# Reviewing a minibinder for a YebC/PmpR family regulator

The target is a bacterial DNA-binding transcriptional regulator of the YebC/PmpR family, possibly a single domain of it: MGRAFEVRKVAMGKTAAAKSKVYAKFGREIYVAAKAGVPDPDMNAALKRVIEKAKREQVTADVISRAIEKAKGGSDDSYATARYEGFGPGTSQLVVECLTDNVNRTIAEVRTCFNKTGGKLGSVLHMFEQKAVFTFTGLTEDEVAWLPLAKSALTDEKEKEQFERLINMLEELDDVQKVYHNIELE

The starting design is a 92-residue minibinder: GEEQIEELARRVMEEMDEELREILRRLLESQSEEDRRLFFRLALTADEEEIYAILYEILKHAPNFESEEELEEVVREFFEVFREVVEEVRSQ

The predicted pose of the binder on its target:
Amino acid sequence: MGRAFEVRKVAMGKTAAAKSKVYAKFGREIYVAAKAGVPDPDMNAALKRVIEKAKREQVTADVISRAIEKAKGGSDDSYATARYEGFGPGTSQLVVECLTDNVNRTIAEVRTCFNKTGGKLGSVLHMFEQKAVFTFTGLTEDEVAWLPLAKSALTDEKEKEQFERLINMLEELDDVQKVYHNIELE
Amino acid sequence: GEEQIEELARRVMEEMDEELREILRRLLESQSEEDRRLFFRLALTADEEEIYAILYEILKHAPNFESEEELEEVVREFFEVFREVVEEVRSQ
Repeated sequence: MGRAFEVRKVAMGKTAAAKSKVYAKFGREIYVAAKAGVPDPDMNAALKRVIEKAKREQVTADVISRAIEKAKGGSDDSYATARYEGFGPGTSQLVVECLTDNVNRTIAEVRTCFNKTGGKLGSVLHMFEQKAVFTFTGLTEDEVAWLPLAKSALTDEKEKEQFERLINMLEELDDVQKVYHNIELE
Repeated sequence: GEEQIEELARRVMEEMDEELREILRRLLESQSEEDRRLFFRLALTADEEEIYAILYEILKHAPNFESEEELEEVVREFFEVFREVVEEVRSQ
């Protein structure tokens, strides 16, 4: 079950607004990696990995170079990783990974997403397993993902609608990097 | 309101032993007044499961925990105090 790896580009067919969000999120991730070490991918393996991931997701060279230059330019933005967990509509369970410069704001925003869609923050991580996800190259770990131990399906149309609303609201937040969940999509 | 937020902050400080109080004091000192108010507002409006999750995430980002086990122990101690005090403040 957890041995199946699916390599899929998520940027296909997205609107200009959705592309802008993807660019902004990779820009932050690249900035953080560049700031944590030498801002040169030839001398900073973490930065190189994030840039390669960004390129696979069709992030432009301009976005990448601007993030690196911001890190070089002495910006003092300080981001930390944060992981939030919660119960969504029906049987849904979600893990939300963030890069944030204000934990209190991010918690409040994520909580609002859950609360407006009938859910709440709560511990669900024990229902997931952390797995390495490798790219086509297989040479380096591309990312670590949270995969559900058991998938569930939503049968109620209102719950499906609220679940999709929850995902959309979370992905709209600047601080949210990835959303994992247990729901079988179609 | 603001009165309940201030009452929550005061009562939590009173209920904690000195070790827990010092941890909370250091956490709050690193935050703006607005962020401190937001923290207590979140706690005041959350149910029990949400209170635990909020405390875990905020305390995880505080310095000085050497292991996940140490963090979880402190979170549980914070949770027990917050749970009781929030209930009392809400019932006023």

The site on the target combines a helical surface (V103, N104, R105, I107, A108, R111 and N115), strand residues (A80, R83, Y84 and E85) and loop residues (N102, K120 and L121). The binder meets it with helices 3 and 4 and nearby loops. All structures here are computed, and every outcome reflects a prediction rather than a measured affinity. Each variant is built on and compared with the parent, the best design up to that point.

## Helix 3 and the loop that follows it

A46→D is predicted to destabilize the complex severely. The binder's A46 lies in the loop between helices 3 and 4, just grazing the target's R111, and with aspartate there the binder has no reliable placement. Pairing with the arginine might seem plausible, but the binder's D47, E49 and E50 are already close by, and another carboxylate may crowd them or distort the loop.

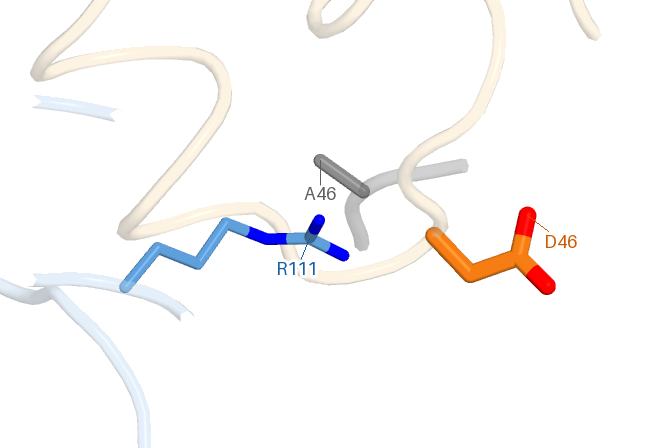
A46→D laid onto the parent's pose near the target's R111, with the old side chain in gray, the new one in orange and target residues in blue. Only one of the repeated predictions is pictured each time, with dashes for its possible hydrogen bonds; the discussion ignores those that don't recur across predictions.

L38→E ranks far lower. In the parent, this helix 3 leucine rests against the target's N104 and A108, while the variant yields no dependable complex. Glutamate probably pays to shed its water on a surface that offers no matching charge at those residues.

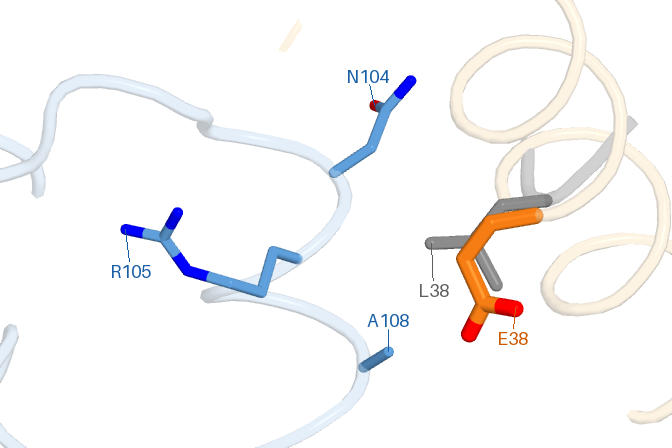
L38→E beside the target's N104, R105 and A108.

For R36→F, the predicted effect is strongly negative. The binder's R36, also in helix 3, has no lasting contact with the target, yet the phenylalanine variant cannot be docked with confidence. The contacts do not explain this result.

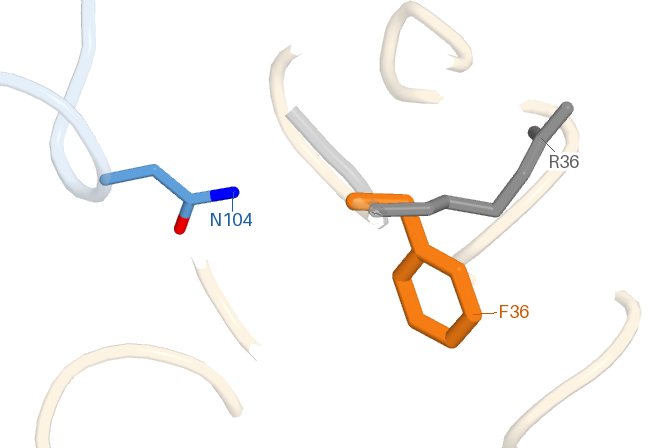
R36→F, shown with the target's N104.

## Helix 4 and its neighbors

E49→M is predicted to bind more weakly. The binder's E49, early in helix 4, forms a salt bridge with the target's K120. Methionine could lie along the lysine's carbon chain but cannot pair with its charge, which may be why the binding mode becomes uncertain.

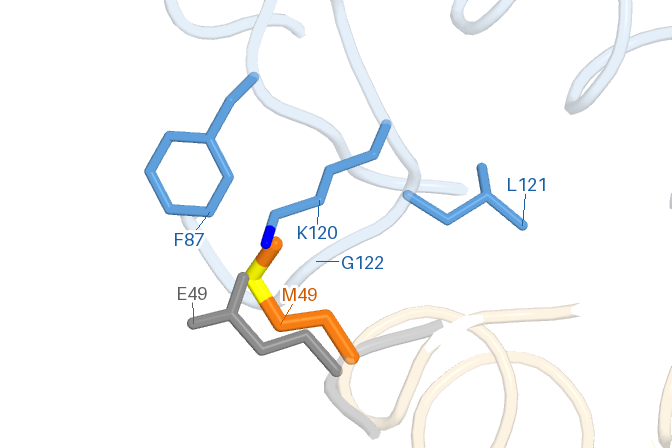
E49→M laid onto the parent's pose, with the target's F87, K120, L121 and G122.

I58→E is predicted to be highly damaging. The helix 4 isoleucine makes a hydrophobic contact with the target's I107, and no convincing arrangement emerges without it. As at binder position 38, the likely problem is a charge placed on a nonpolar surface.

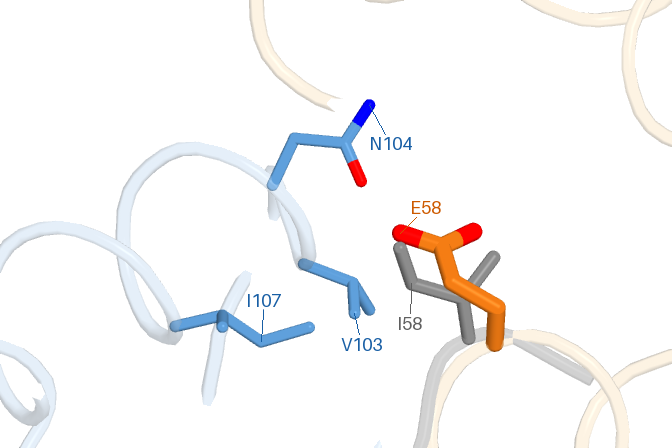
I58→E facing the target's V103, N104 and I107.

E50→Q ranks lower than the parent. The binder's E50 lies against the target's R111, K120 and L121, with a salt bridge to R111 and a hydrogen bond to N115. Glutamine keeps the size and can still form hydrogen bonds, but the pose is no longer well defined. This suggests that the negative charge itself matters.

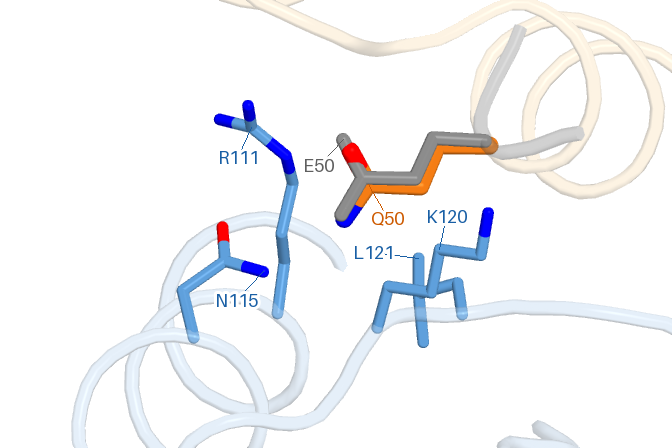
E50→Q laid onto the parent's pose among the target's R111, N115, K120 and L121.

With E57→R, the complex is predicted to be much less stable. The binder's E57 leans on the target's Y84 and I107 from helix 4, without a salt bridge. The arginine variant finds no settled position, perhaps because a long, positive side chain suits neither this largely nonpolar patch nor the target's nearby R83.

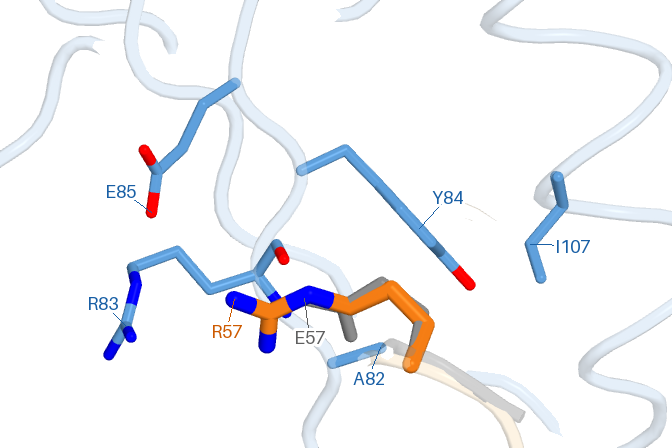
E57→R laid onto the parent's pose, with the target's A82, R83, Y84, E85 and I107.

R36→Y has a large negative predicted effect. Like phenylalanine, tyrosine leaves the docking unresolved, although the binder's original arginine holds no steady contact with the target. The contacts again give no explanation. One possibility is that R36 supports the binder's own fold in a way neither ring can.

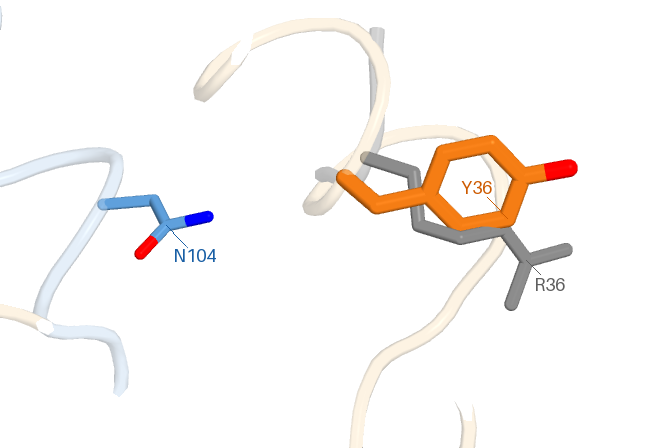
R36→Y, shown with the target's N104.

E57→Y is predicted to bind more tightly and becomes the parent. Tyrosine keeps the glutamate's contacts with the target's Y84 and I107, and also reaches the target's E85, hydrogen bonding to its backbone. Nearby, the binder's A53 takes up a contact with the target's L121 as the binder's E50 loses one. A neutral ring with a polar tip seems to suit this patch better than either charged residue, since it can cover nonpolar surface while bonding to the strand.

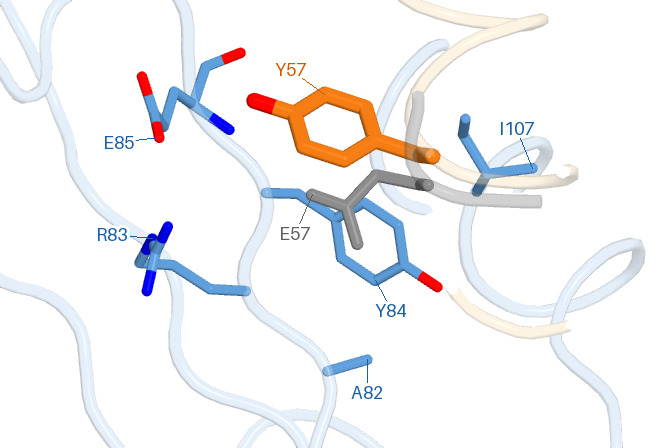
E57→Y beside the target's A82, R83, Y84, E85 and I107.

E50→T is predicted to weaken binding sharply. In the new parent, the binder's E50 still lies against the target's R111 and K120 and pairs with the charge of R111. With threonine, no trustworthy pose remains. It lacks the charge, as glutamine does, and is also shorter and less suited to a helix, which may account for the larger penalty.

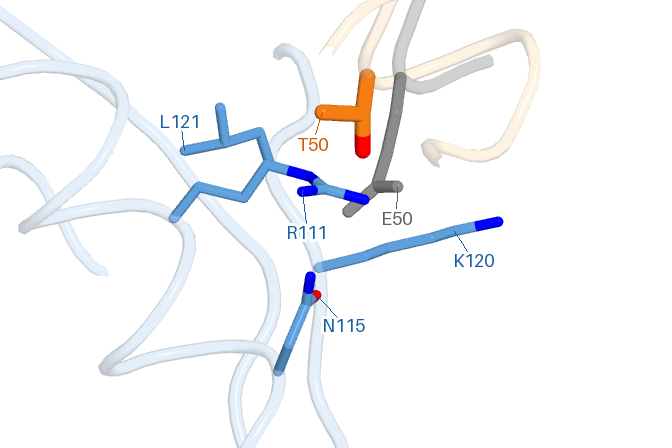
E50→T laid onto the parent's pose among the target's R111, N115, K120 and L121.

## The helical contact surface and its margins

S30→K + L42→M is predicted to be advantageous, and both changes are carried forward. Binder position 30, in helix 2, stays out of steady contact as either serine or lysine. In helix 3, the parent's L42 touches the target's A108, whereas M42 spreads across I107, A108 and R111. The binder's D35 also settles against the target's N104, and its E50 regains the target's L121. Methionine's flexible reach is a plausible explanation, but neither change is tested alone, so neither can take the credit.

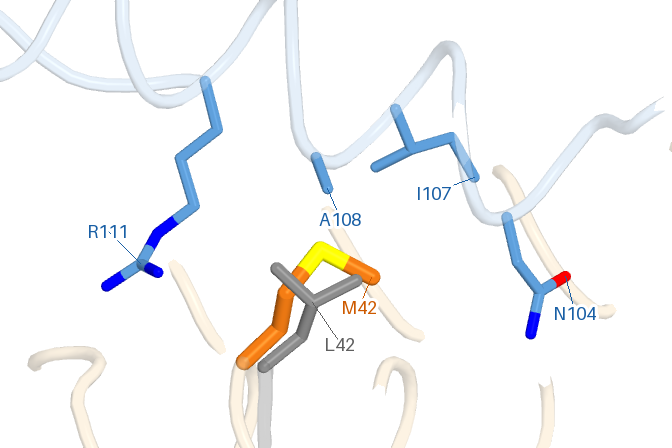
L42→M facing the target's N104, I107, A108 and R111.

P63→F ranks higher and joins the parent. This binder residue lies in the loop after helix 4, and neither proline nor phenylalanine makes a persistent contact with the target. The only contact that changes is between the binder's M42 and the target's R111, and it is lost. The gain therefore has no clear source at the interface, and may come from the binder's own loop or packing.

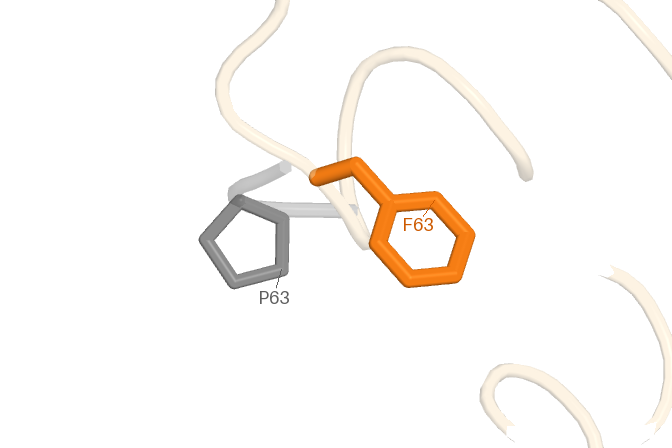
P63→F, with no target residue close enough to be drawn.

Q31→M + D35→F is predicted to destabilize the complex greatly. The binder's Q31, in the loop before helix 3, hydrogen bonds to the target's N104. Its D35, in helix 3, bonds to the target's N102, rests against N104 and bonds to that residue through its own backbone. The variant has no credible docked structure. Nonpolar side chains probably leave these asparagines short of partners, though the two changes cannot be weighed separately.

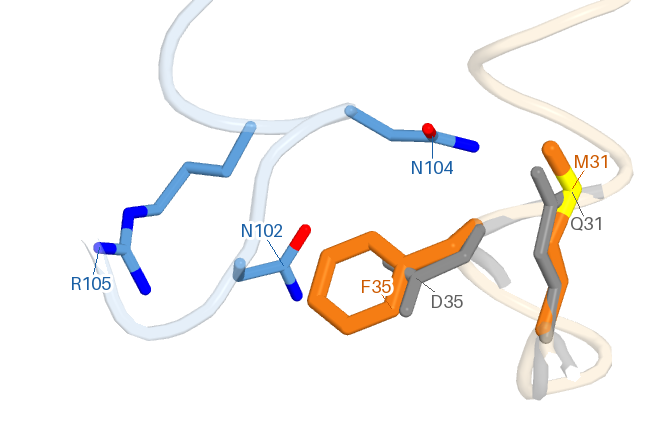
Q31→M + D35→F laid onto the parent's pose, with the target's N102, N104 and R105.

## The face of helix 4

E50→Y ranks far below the parent. Here the binder's E50 contacts the target's R111, K120 and L121, forms the salt bridge to R111, and hydrogen bonds to N115 and the backbone of L121. The variant adopts a different pose, with Y50 against the target's Y23, A24 and V63, away from the original site. Together with the glutamine and threonine results, this suggests that the carboxylate helps fix where the binder sits.

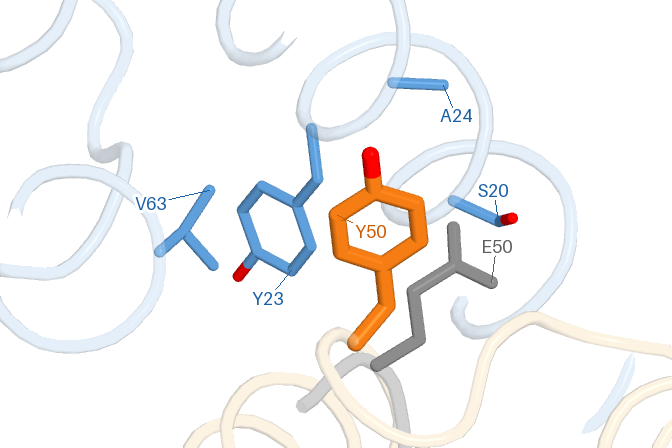
E50→Y with the old binder laid onto the new pose, beside the target's S20, Y23, A24 and V63.

K60→R + V89→I is predicted to be tolerated, with essentially no change in rank, so the parent stays. The binder's K60, in helix 4, lies near the like charge of the target's R83. Arginine adds a hydrogen bond to the backbone of R83 but keeps that unfavorable pairing, which may limit any benefit. Binder position 89, in helix 5, has no regular target contact before or after.

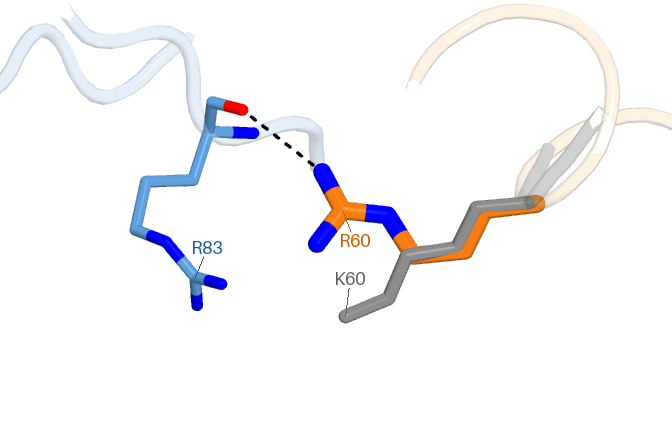
K60→R next to the target's R83.

For A53→R, the predicted effect is strongly negative. The binder's A53, in helix 4, only brushes the target's L121, and the arginine variant cannot be placed reliably. There may be too little room for a long side chain, and its positive charge would sit near the target's K120.

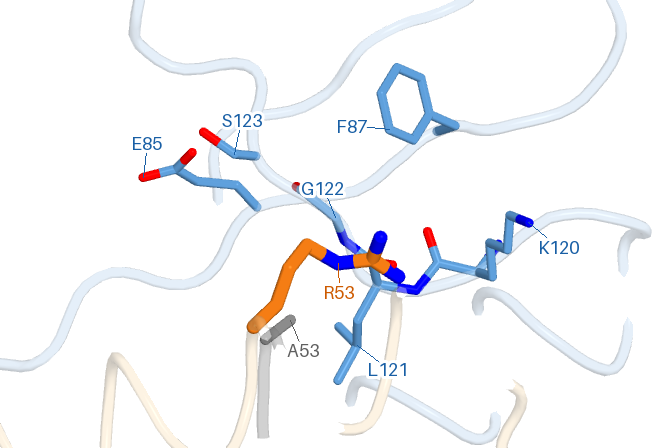
A53→R laid onto the parent's pose, with the target's E85, F87, K120, L121, G122 and S123.

## What the target wants

The best design carries S30→K + L42→M + E57→Y + P63→F. It ranks far higher than the start, and its interface is predicted with confidence.

Its sequence is: GEEQIEELARRVMEEMDEELREILRRLLEKQSEEDRRLFFRMALTADEEEIYAILYYILKHAFNFESEEELEEVVREFFEVFREVVEEVRSQ

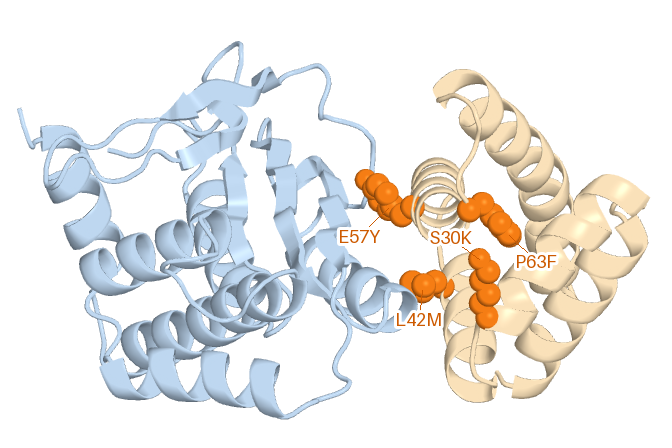
The whole final complex, with the target in pale blue, the binder in pale orange and the side chains that differ from the start as orange spheres.

The predictions favor a nonpolar center on the binder. L38, M42 and I58 cover the target's N104, I107 and A108, with the binder's H61 against the target's V103. At binder position 57 they favor tyrosine, which can lie on the target's Y84 and I107 while bonding to the backbone of E85.

Around that center, they favor acids facing the target's basic residues: the binder's E50 at R111, and its D47 and E49 at K120. The binder's T45 also hydrogen bonds to the target's R111, while its Q31 and D35 supply polar partners for the target's N102 and N104. The binder's K30 and F63 belong to the best design but have no evident interface role, and K30 and M42 are supported only as a pair.

On the binder, the predictions argue against glutamate at 38 or 58, arginine at 53 or 57, aspartate at 46, and phenylalanine or tyrosine at 36. They also disfavor removing the charge at 49 or 50, or making both 31 and 35 nonpolar. Even a residue with little or no target contact should not be assumed free to change.